Biochemist: The target is phosphoribosylpyrophosphate synthetase from Bacteroidota: MILSNSRTLLEDIDAAKQNAYDEEFIFTKNKIVGRNNKKSYGIKDCTLIEYCIHEGMSDPSDQSILFLILCSDGTKGCLSSSYGTYADSDLIEFTLAIK

The starting minibinder is: NRRLARVFRDFEREYVARLRRRFGLNDDEAKRARLRLGAIANRVLRRNYPELYGPEGERISERELRRRLREVFDIAYDILVREGVLNQ

In silico complex, binder last:
Amino acid sequence: MILSNSRTLLEDIDAAKQNAYDEEFIFTKNKIVGRNNKKSYGIKDCTLIEYCIHEGMSDPSDQSILFLILCSDGTKGCLSSSYGTYADSDLIEFTLAIK
Amino acid sequence: NRRLARVFRDFEREYVARLRRRFGLNDDEAKRARLRLGAIANRVLRRNYPELYGPEGERISERELRRRLREVFDIAYDILVREGVLNQ
């Protein structure tokens, strides 16, 4: 496993990059887009490798979730969201729909 | 709203523990169940009590906030059990 709930979000992002998950995905309109490569990926193009919820410091509104995703073209990257009351539920449902 | 987020987290933990006990979930299953439950509960909260994201969420008593969030998680739990169990 690359991610750990005993590390901070920043530490896990760094660990992901060291394991070649260096694309930064943005969720939009039920797909993800690579910030660097500008390519779009739908549900059928993605595999969910790992994810971790980070509780933040002591403020529950700072909860976040980090997903590691492998795309069918070999692209590896991170997708993140606020978690809890401010979560993007569409983003989370997207990750639950991919393999 | 820090209080809304805290109460949401408290109930999420409570209801994940219920799922663990009822279905004998291992750690990986519980982690996925938490994600599903949280997503459903978030949608129910936004649909049924959108005002809690505004000034009402700051004015409401702790007792009433907890009553509403329990209702939210009861609904989300029922939805998850009906739909999520069949898809695992």
């Amino acid at each position: 496993m690359i991610l750990s709930n005993s590390r901070t979000l920043l530490e896990d992002i760094d660990a992901a990059k060291q394991n070649a998950y260096d694309e930064e995905f943005i969720f939009t309109k039920n797909k993800i887009v690579g910030r660097n490569n500008k390519k779009s990926y739908g549900i059928k193009d993605c595999t969910l490798i790992e994810y971790c919820i980070h509780e933040g410091m002591s403020d529950p509104s700072d909860q976040s979730i980090l997903f590691l995703i492998l795309c069918s073209d070999g692209t590896k990257g991170c997708l993140s969201s606020s978690y809890g009351t401010y979560a993007d539920s569409d983003l989370i449902e997207f990750t639950l729909a991919i393999k | 709203n820090r209080r809304l987020a805290r109460v949401f987290r408290d109930f999420e933990r409570e209801y994940v523990a219920r799922l663990r006990r009822r279905f004998g979930l291992n750690d990986d299953e519980a982690k996925r169940a938490r994600l599903r439950l949280g997503a459903i509960a978030n949608r129910v909260l936004r649909r049924n009590y959108p005002e809690l994201y505004g000034p009402e969420g700051e004015r409401i008593s702790e007792r009433e906030l907890r009553r509403r969030l329990r209702e939210v998680f009861d609904i989300a739990y029922d939805i998850l059990v009906r739909e999520g169990v069949l898809n695992q």

Structural biologist: All the structures and binding changes here are predicted by a computational model, rather than measured.

Biochemist: What does R36K do, in the binder's second helix?

Structural biologist: Predicted affinity rises, and this candidate becomes the reference, the design we build on and compare against. Lysine keeps arginine's positive charge and rests against the same target residue, L96, so the contacts don't explain the gain.

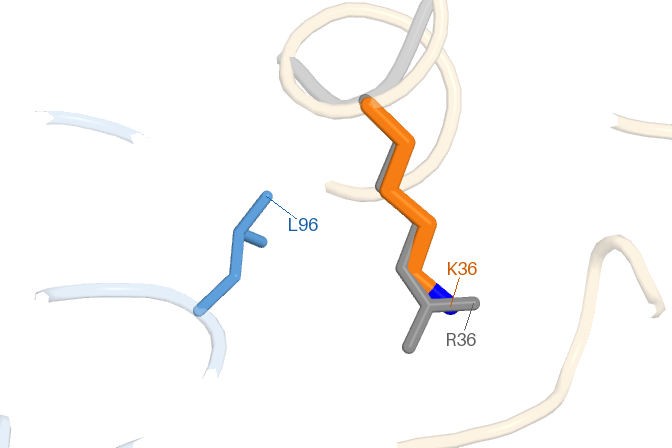
R36K beside target L96, with the old side chain in gray, the new one in orange and the target in blue. Dashes in these pictures mark polar contacts in a single prediction; some don't hold up in repeat predictions, and the text doesn't count them.

Biochemist: What about A5V, in the first helix?

Structural biologist: It is predicted to weaken binding, so alanine stays. Alanine nestles against P60 and S61 in a target loop, whereas valine meets S61 and Y86. Binder R9 gains a salt bridge to target E55, but both R6 and R9 lose target P60, and binder L4 loses target T85. The branched side chain may be too bulky to let the helix lie close.

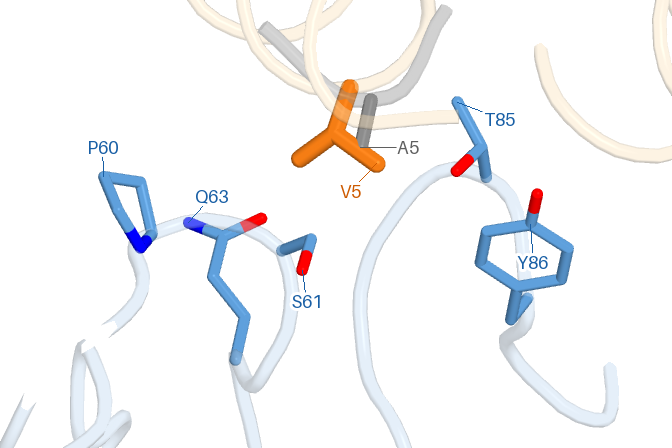
A5V among target P60, S61, Q63, T85 and Y86.

Biochemist: How does R32I fare, in the second helix?

Structural biologist: Predicted affinity falls sharply. Arginine lies against target L96 and hydrogen-bonds to its backbone. Isoleucine does neither, although its own backbone still bonds to target Y51. This position seems to need arginine's reach and hydrogen-bond donors.

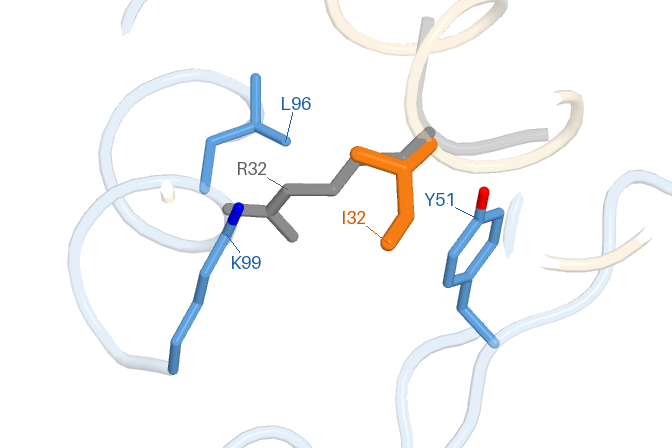
R32I with target Y51, L96 and K99.

Biochemist: And R6L, in the first helix?

Structural biologist: Predicted affinity is about the same, so the reference stands. Leucine keeps arginine's contact with target P60 and adds S61, while binder R9 trades P60 for a salt bridge to target E55. The charge at position 6 appears dispensable.

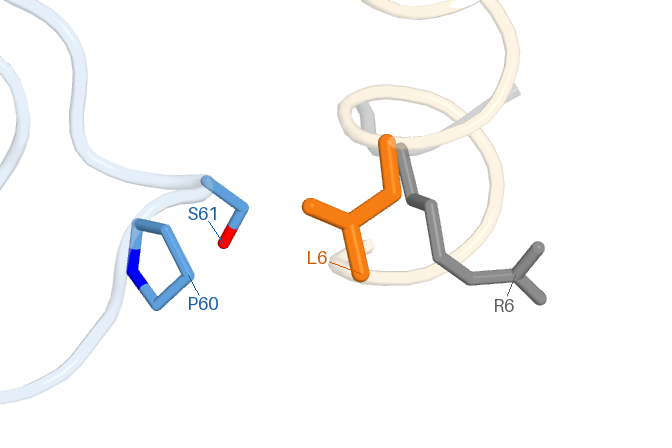
R6L next to target P60 and S61.

Biochemist: What happens with R34W, an aromatic substitution in the second helix?

Structural biologist: It is predicted to weaken binding greatly. Arginine lies along target I53 and forms a salt bridge with E55. Tryptophan keeps I53 and the backbone hydrogen bond to target Y83, and adds packing against Y83, but cannot pair with the acid. Binder R9 picks up E55, while binder R32 and K36 lose contacts with target Y51 and L96, respectively. Aromatic bulk seems a poor exchange for this charge pair.

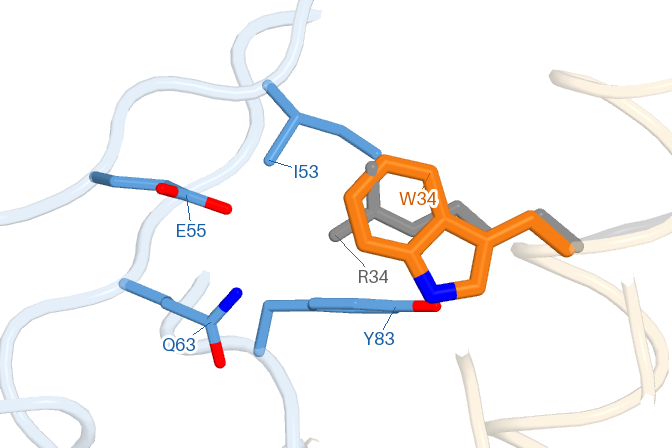
R34W with target I53, E55, Q63 and Y83.

Biochemist: Suppose R6E and E12D in the first helix come together with K31E in the second?

Structural biologist: Predicted affinity falls steeply. Binder E6 still touches target P60, and binder D12 still bonds to target Y83, but E31 loses lysine's hydrogen bond to the backbone of target Y51. Binder L35 also loses its contact with Y83. Extra negative charge probably suits this acidic surface badly, though no single substitution can be blamed.

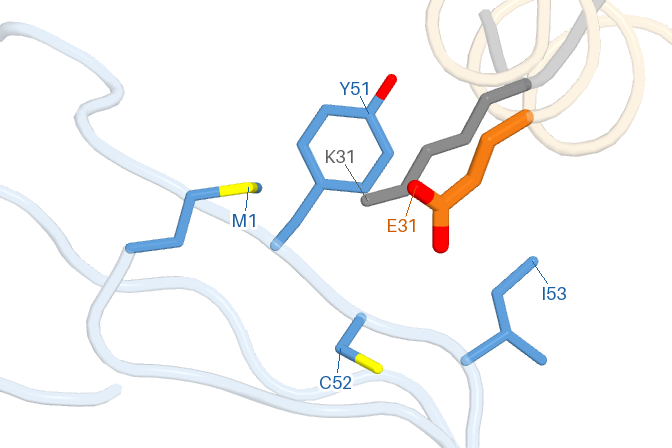
K31E near target M1, Y51, C52 and I53.

Biochemist: What does N42V bring to the second helix?

Structural biologist: It is predicted to strengthen binding, and it joins K36 in the reference. Asparagine hydrogen-bonds to target S89 and the backbone of G84 and T85. Valine gives those bonds up and sits against T85, while binder R46 gains a bond to the backbone of target A87. Perhaps asparagine's bonds barely repay the cost of stripping water from its amide, making a compact nonpolar group preferable.

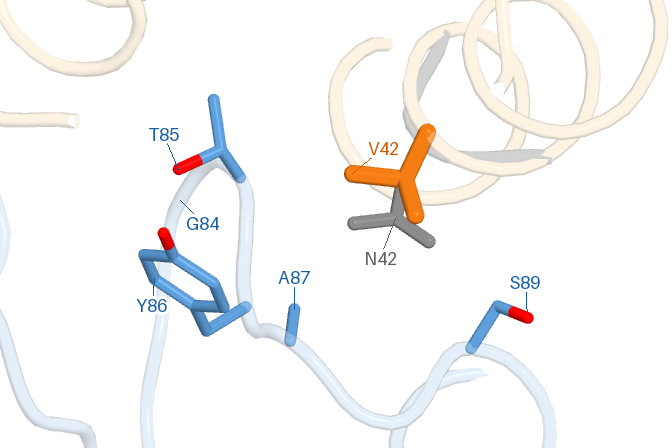
N42V beside target G84, T85, Y86, A87 and S89.

Biochemist: Back in the first helix, how does A5S compare?

Structural biologist: There is no real change in predicted affinity, and alanine is retained. Serine preserves the contacts with target P60 and S61 and adds a hydrogen bond to T85, while a salt bridge between binder R13 and target E55 disappears. Set beside valine, this suggests that small size matters most here.

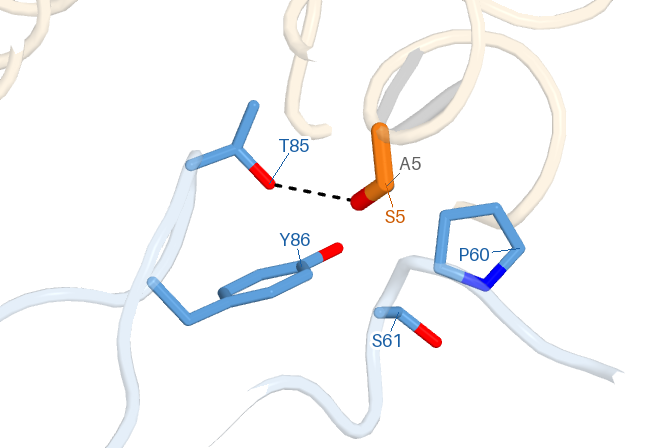
A5S with target P60, S61, T85 and Y86.

Biochemist: And R43K, in the second helix?

Structural biologist: Predicted affinity holds roughly level, so the reference keeps arginine. Arginine pairs with both D90 and E93 on a target helix, whereas lysine pairs only with E93. Both touch target S89. The bridge to D90 may add little as long as a positive charge remains.

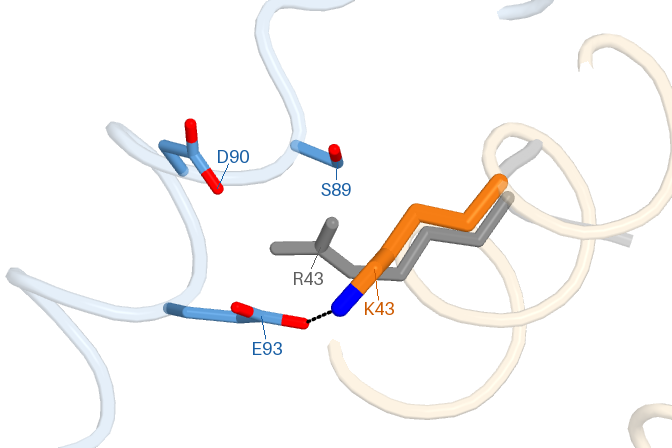
R43K facing target S89, D90 and E93.

Biochemist: What of a candidate with L35S and I40K in the second helix, plus I75E in the fourth?

Structural biologist: Predicted affinity rises, and all three substitutions enter the reference. Leucine fills a hydrophobic patch made of target Y51, I65, F67, Y83, I92 and L96, which serine only grazes. Binder position 40, previously without a lasting contact, now forms a salt bridge with target E93. Neither residue at binder position 75 engages the target steadily. The new bridge might offset the lost packing, but the contributions can't be separated.

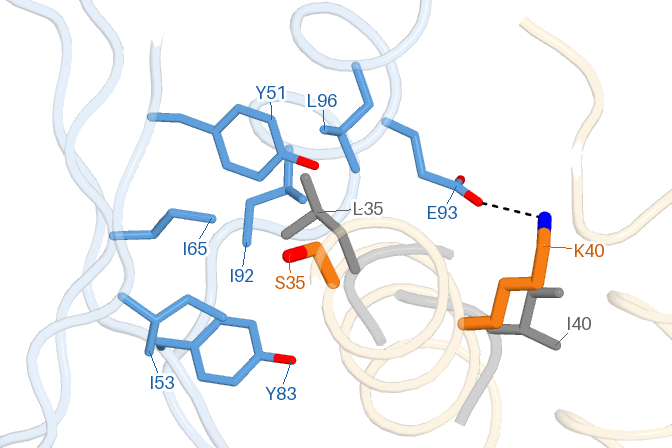
L35S and I40K with target Y51, I53, I65, Y83, I92, E93 and L96.

Biochemist: How about N1K at the binder's amino terminus, R9V in the first helix and R43Q in the second?

Structural biologist: Together they are predicted to weaken binding severely. Binder residue 1 exchanges its backbone bond to target Y86 for contact with D59 and a bridge to D62. Binder V9 touches target S61 instead of P60. Binder Q43 lies against target I92 and L96, giving up the bridges to D90 and E93, and binder K31 and R32 lose their bonds to the target backbone. The binder appears to shift, and the lost charge at 43 is only one possible cause.

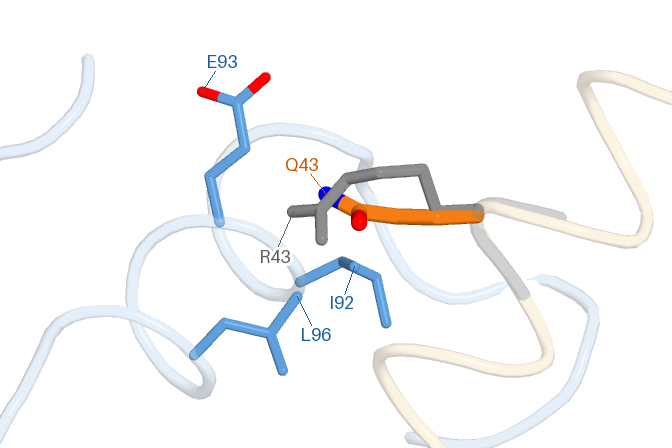
R43Q near target I92, E93 and L96, with the old binder overlaid on the new pose.

Biochemist: What follows from L45N, in the second helix?

Structural biologist: Predicted affinity falls a long way, and the binder can no longer be placed reliably on the target. Leucine only brushes target T85, so direct contact hardly explains this. It may support the binder's own fold, which asparagine, polar and poor at forming helices, could unsettle.

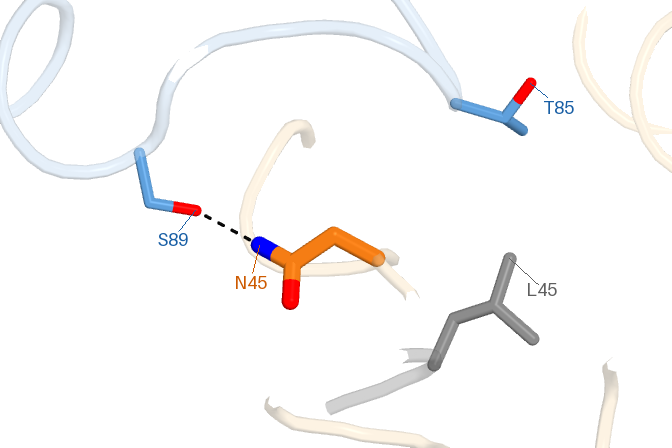
L45N near target T85 and S89.

Biochemist: And K40A, V42W and R46Y, all along that helix?

Structural biologist: This candidate is predicted to weaken binding drastically, and its placement is too uncertain to show new contacts. In the reference, binder K40 pairs with target E93, V42 rests on target T85, and R46 bonds to the backbone of target A87. Removing positive charges and crowding that loop with large rings could both contribute.

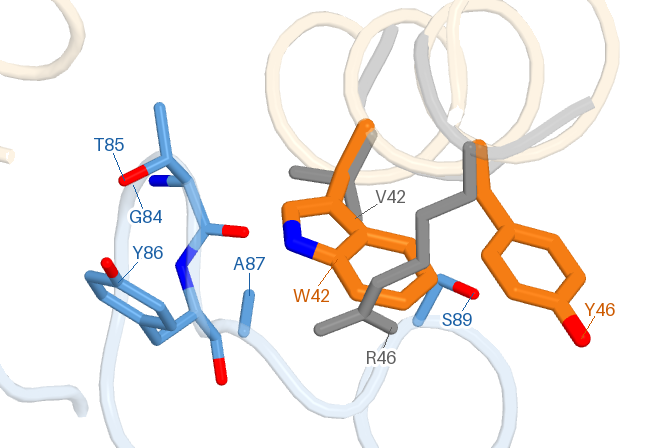
V42W and R46Y by target G84, T85, Y86, A87 and S89, with the candidate overlaid on the reference pose.

Biochemist: What about A5R, K36I and E75I, in the first, second and fourth helices?

Structural biologist: Predicted affinity falls heavily. Binder R5 bridges to target D59 and touches S61 and Y86, but loses alanine's contact with P60. Binder position 36 stays marginal, and 75 stays disengaged. Meanwhile, binder R32 loses its bond to target L96, and binder R34 its bridge to target E55. A long side chain at 5 might displace the binder, but this combination doesn't isolate it.

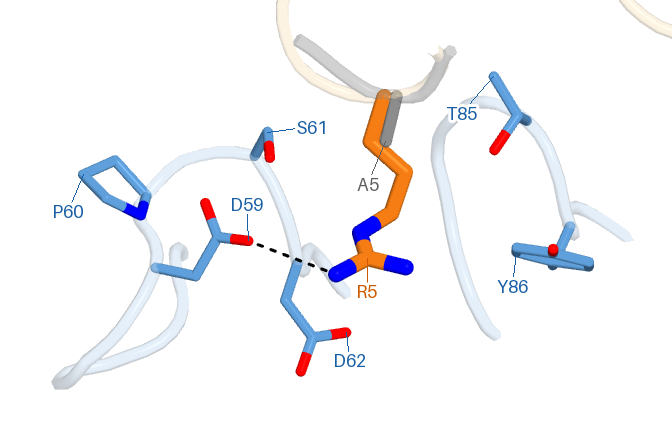
A5R among target D59, P60, S61, D62, T85 and Y86.

Biochemist: How does R2K do, at the start of the first helix?

Structural biologist: It leaves predicted affinity essentially unchanged and isn't carried forward. Lysine still lies against target D59 but lacks arginine's salt bridge to it. That pair seems to contribute little, perhaps because water competes for it near the chain's end.

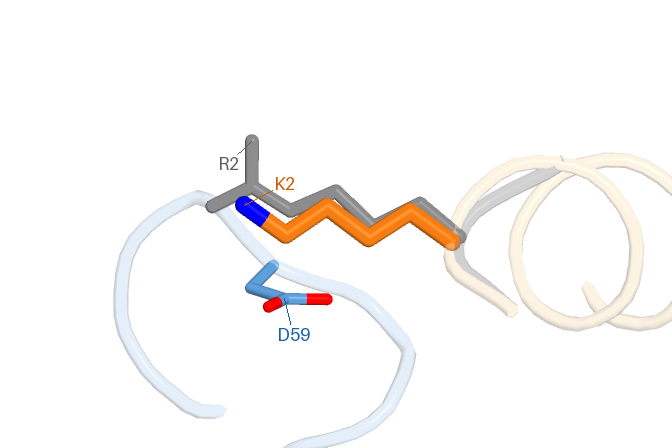
R2K beside target D59.

Biochemist: And R34Q, in the second helix?

Structural biologist: Glutamine is predicted to weaken binding substantially. The backbone bond to target Y83 survives, but the packing against I53 and the bridge to E55 go, and binder A5 loses target P60. Tryptophan and glutamine both lack the positive charge, which points to the pairing with E55 as important.

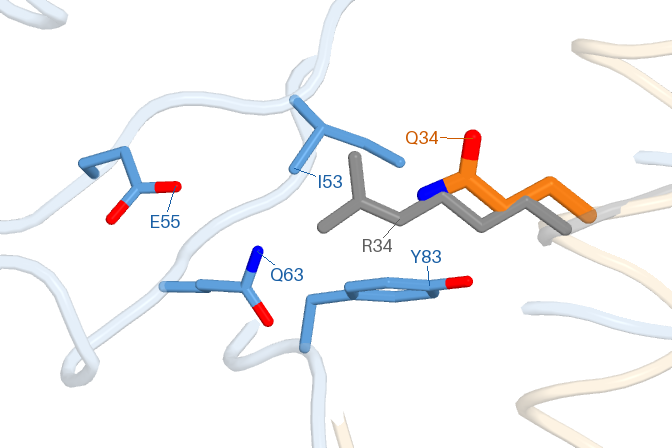
R34Q with target I53, E55, Q63 and Y83.

Biochemist: What does S35M do, one residue along?

Structural biologist: Predicted affinity falls markedly. Methionine presses against target Y51, I53, I65, Y83 and L96, which serine scarcely reaches. Binder R32 gains contact with target L96 but loses its backbone bond to target Y51. The larger side chain may disturb that neighboring fit, although leucine is compatible with the same bond, so the contacts don't fully explain the result.

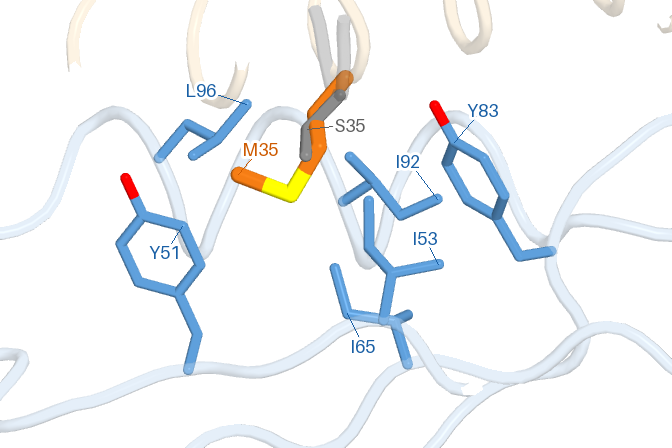
S35M amid target Y51, I53, I65, Y83, I92 and L96.

Biochemist: What happens with R2N and A5F in the first helix, alongside R46L in the second?

Structural biologist: They are predicted to weaken binding greatly, and no dependable arrangement of the complex emerges. In the reference, binder R2 pairs with target D59, A5 fits against target P60 and S61, and R46 bonds to the backbone of target A87. Phenylalanine may be too large, and leucine's side chain cannot hydrogen-bond, but their separate effects are unknown.

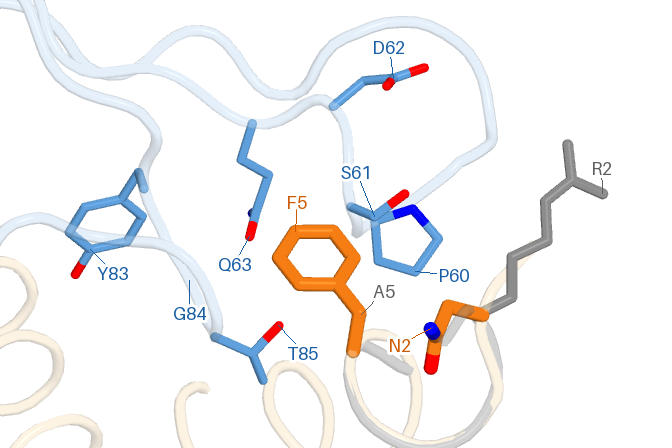
A5F and R2N near target P60, S61, D62, Q63, Y83, G84 and T85, with the candidate overlaid on the reference pose.

Biochemist: Which design comes out best overall?

Structural biologist: The one carrying L35S, R36K, I40K, N42V and I75E. Its predicted affinity is far above that of the starting design, and its interface is modelled with confidence.

Its sequence is: NRRLARVFRDFEREYVARLRRRFGLNDDEAKRARSKLGAKAVRVLRRNYPELYGPEGERISERELRRRLREVFDEAYDILVREGVLNQ

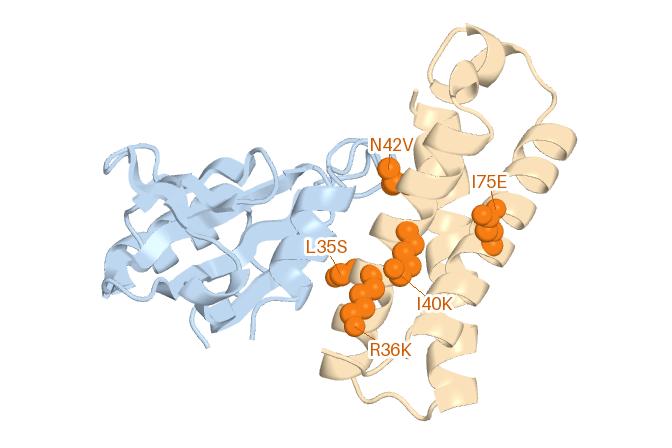
The final complex, with the target in pale blue, the binder in pale orange and the side chains that differ from the start as orange spheres.

Biochemist: So what does this target want from a binder?

Structural biologist: The predictions favor long, positive side chains along the binder's second helix. The clearest cases are R34, pairing with target E55, and R32, bonding to the backbone of target L96. Binder K40 and R43 meet the acidic target helix, and binder K31 and R46 bond to the target backbone, though the case for these charges rests on combined substitutions. Lysine serves about as well as arginine at 43, and better at 36.

Against the target's loops, the predictions favor compact binder residues: alanine or serine at 5, and valine at 42. They also favor keeping leucine at 45, and serine over methionine at 35, while positions 2 and 6 tolerate some change. Binder F8, E12 and Y53 contact the target stretch from Y83 to Y86 in both the starting and final designs, but none is varied alone.

The changes to avoid, by these predictions, are bulk at 5, uncharged replacements at 32 or 34, asparagine at 45 and, more tentatively, large rings at 42 and 46 or extra acids on the binding face.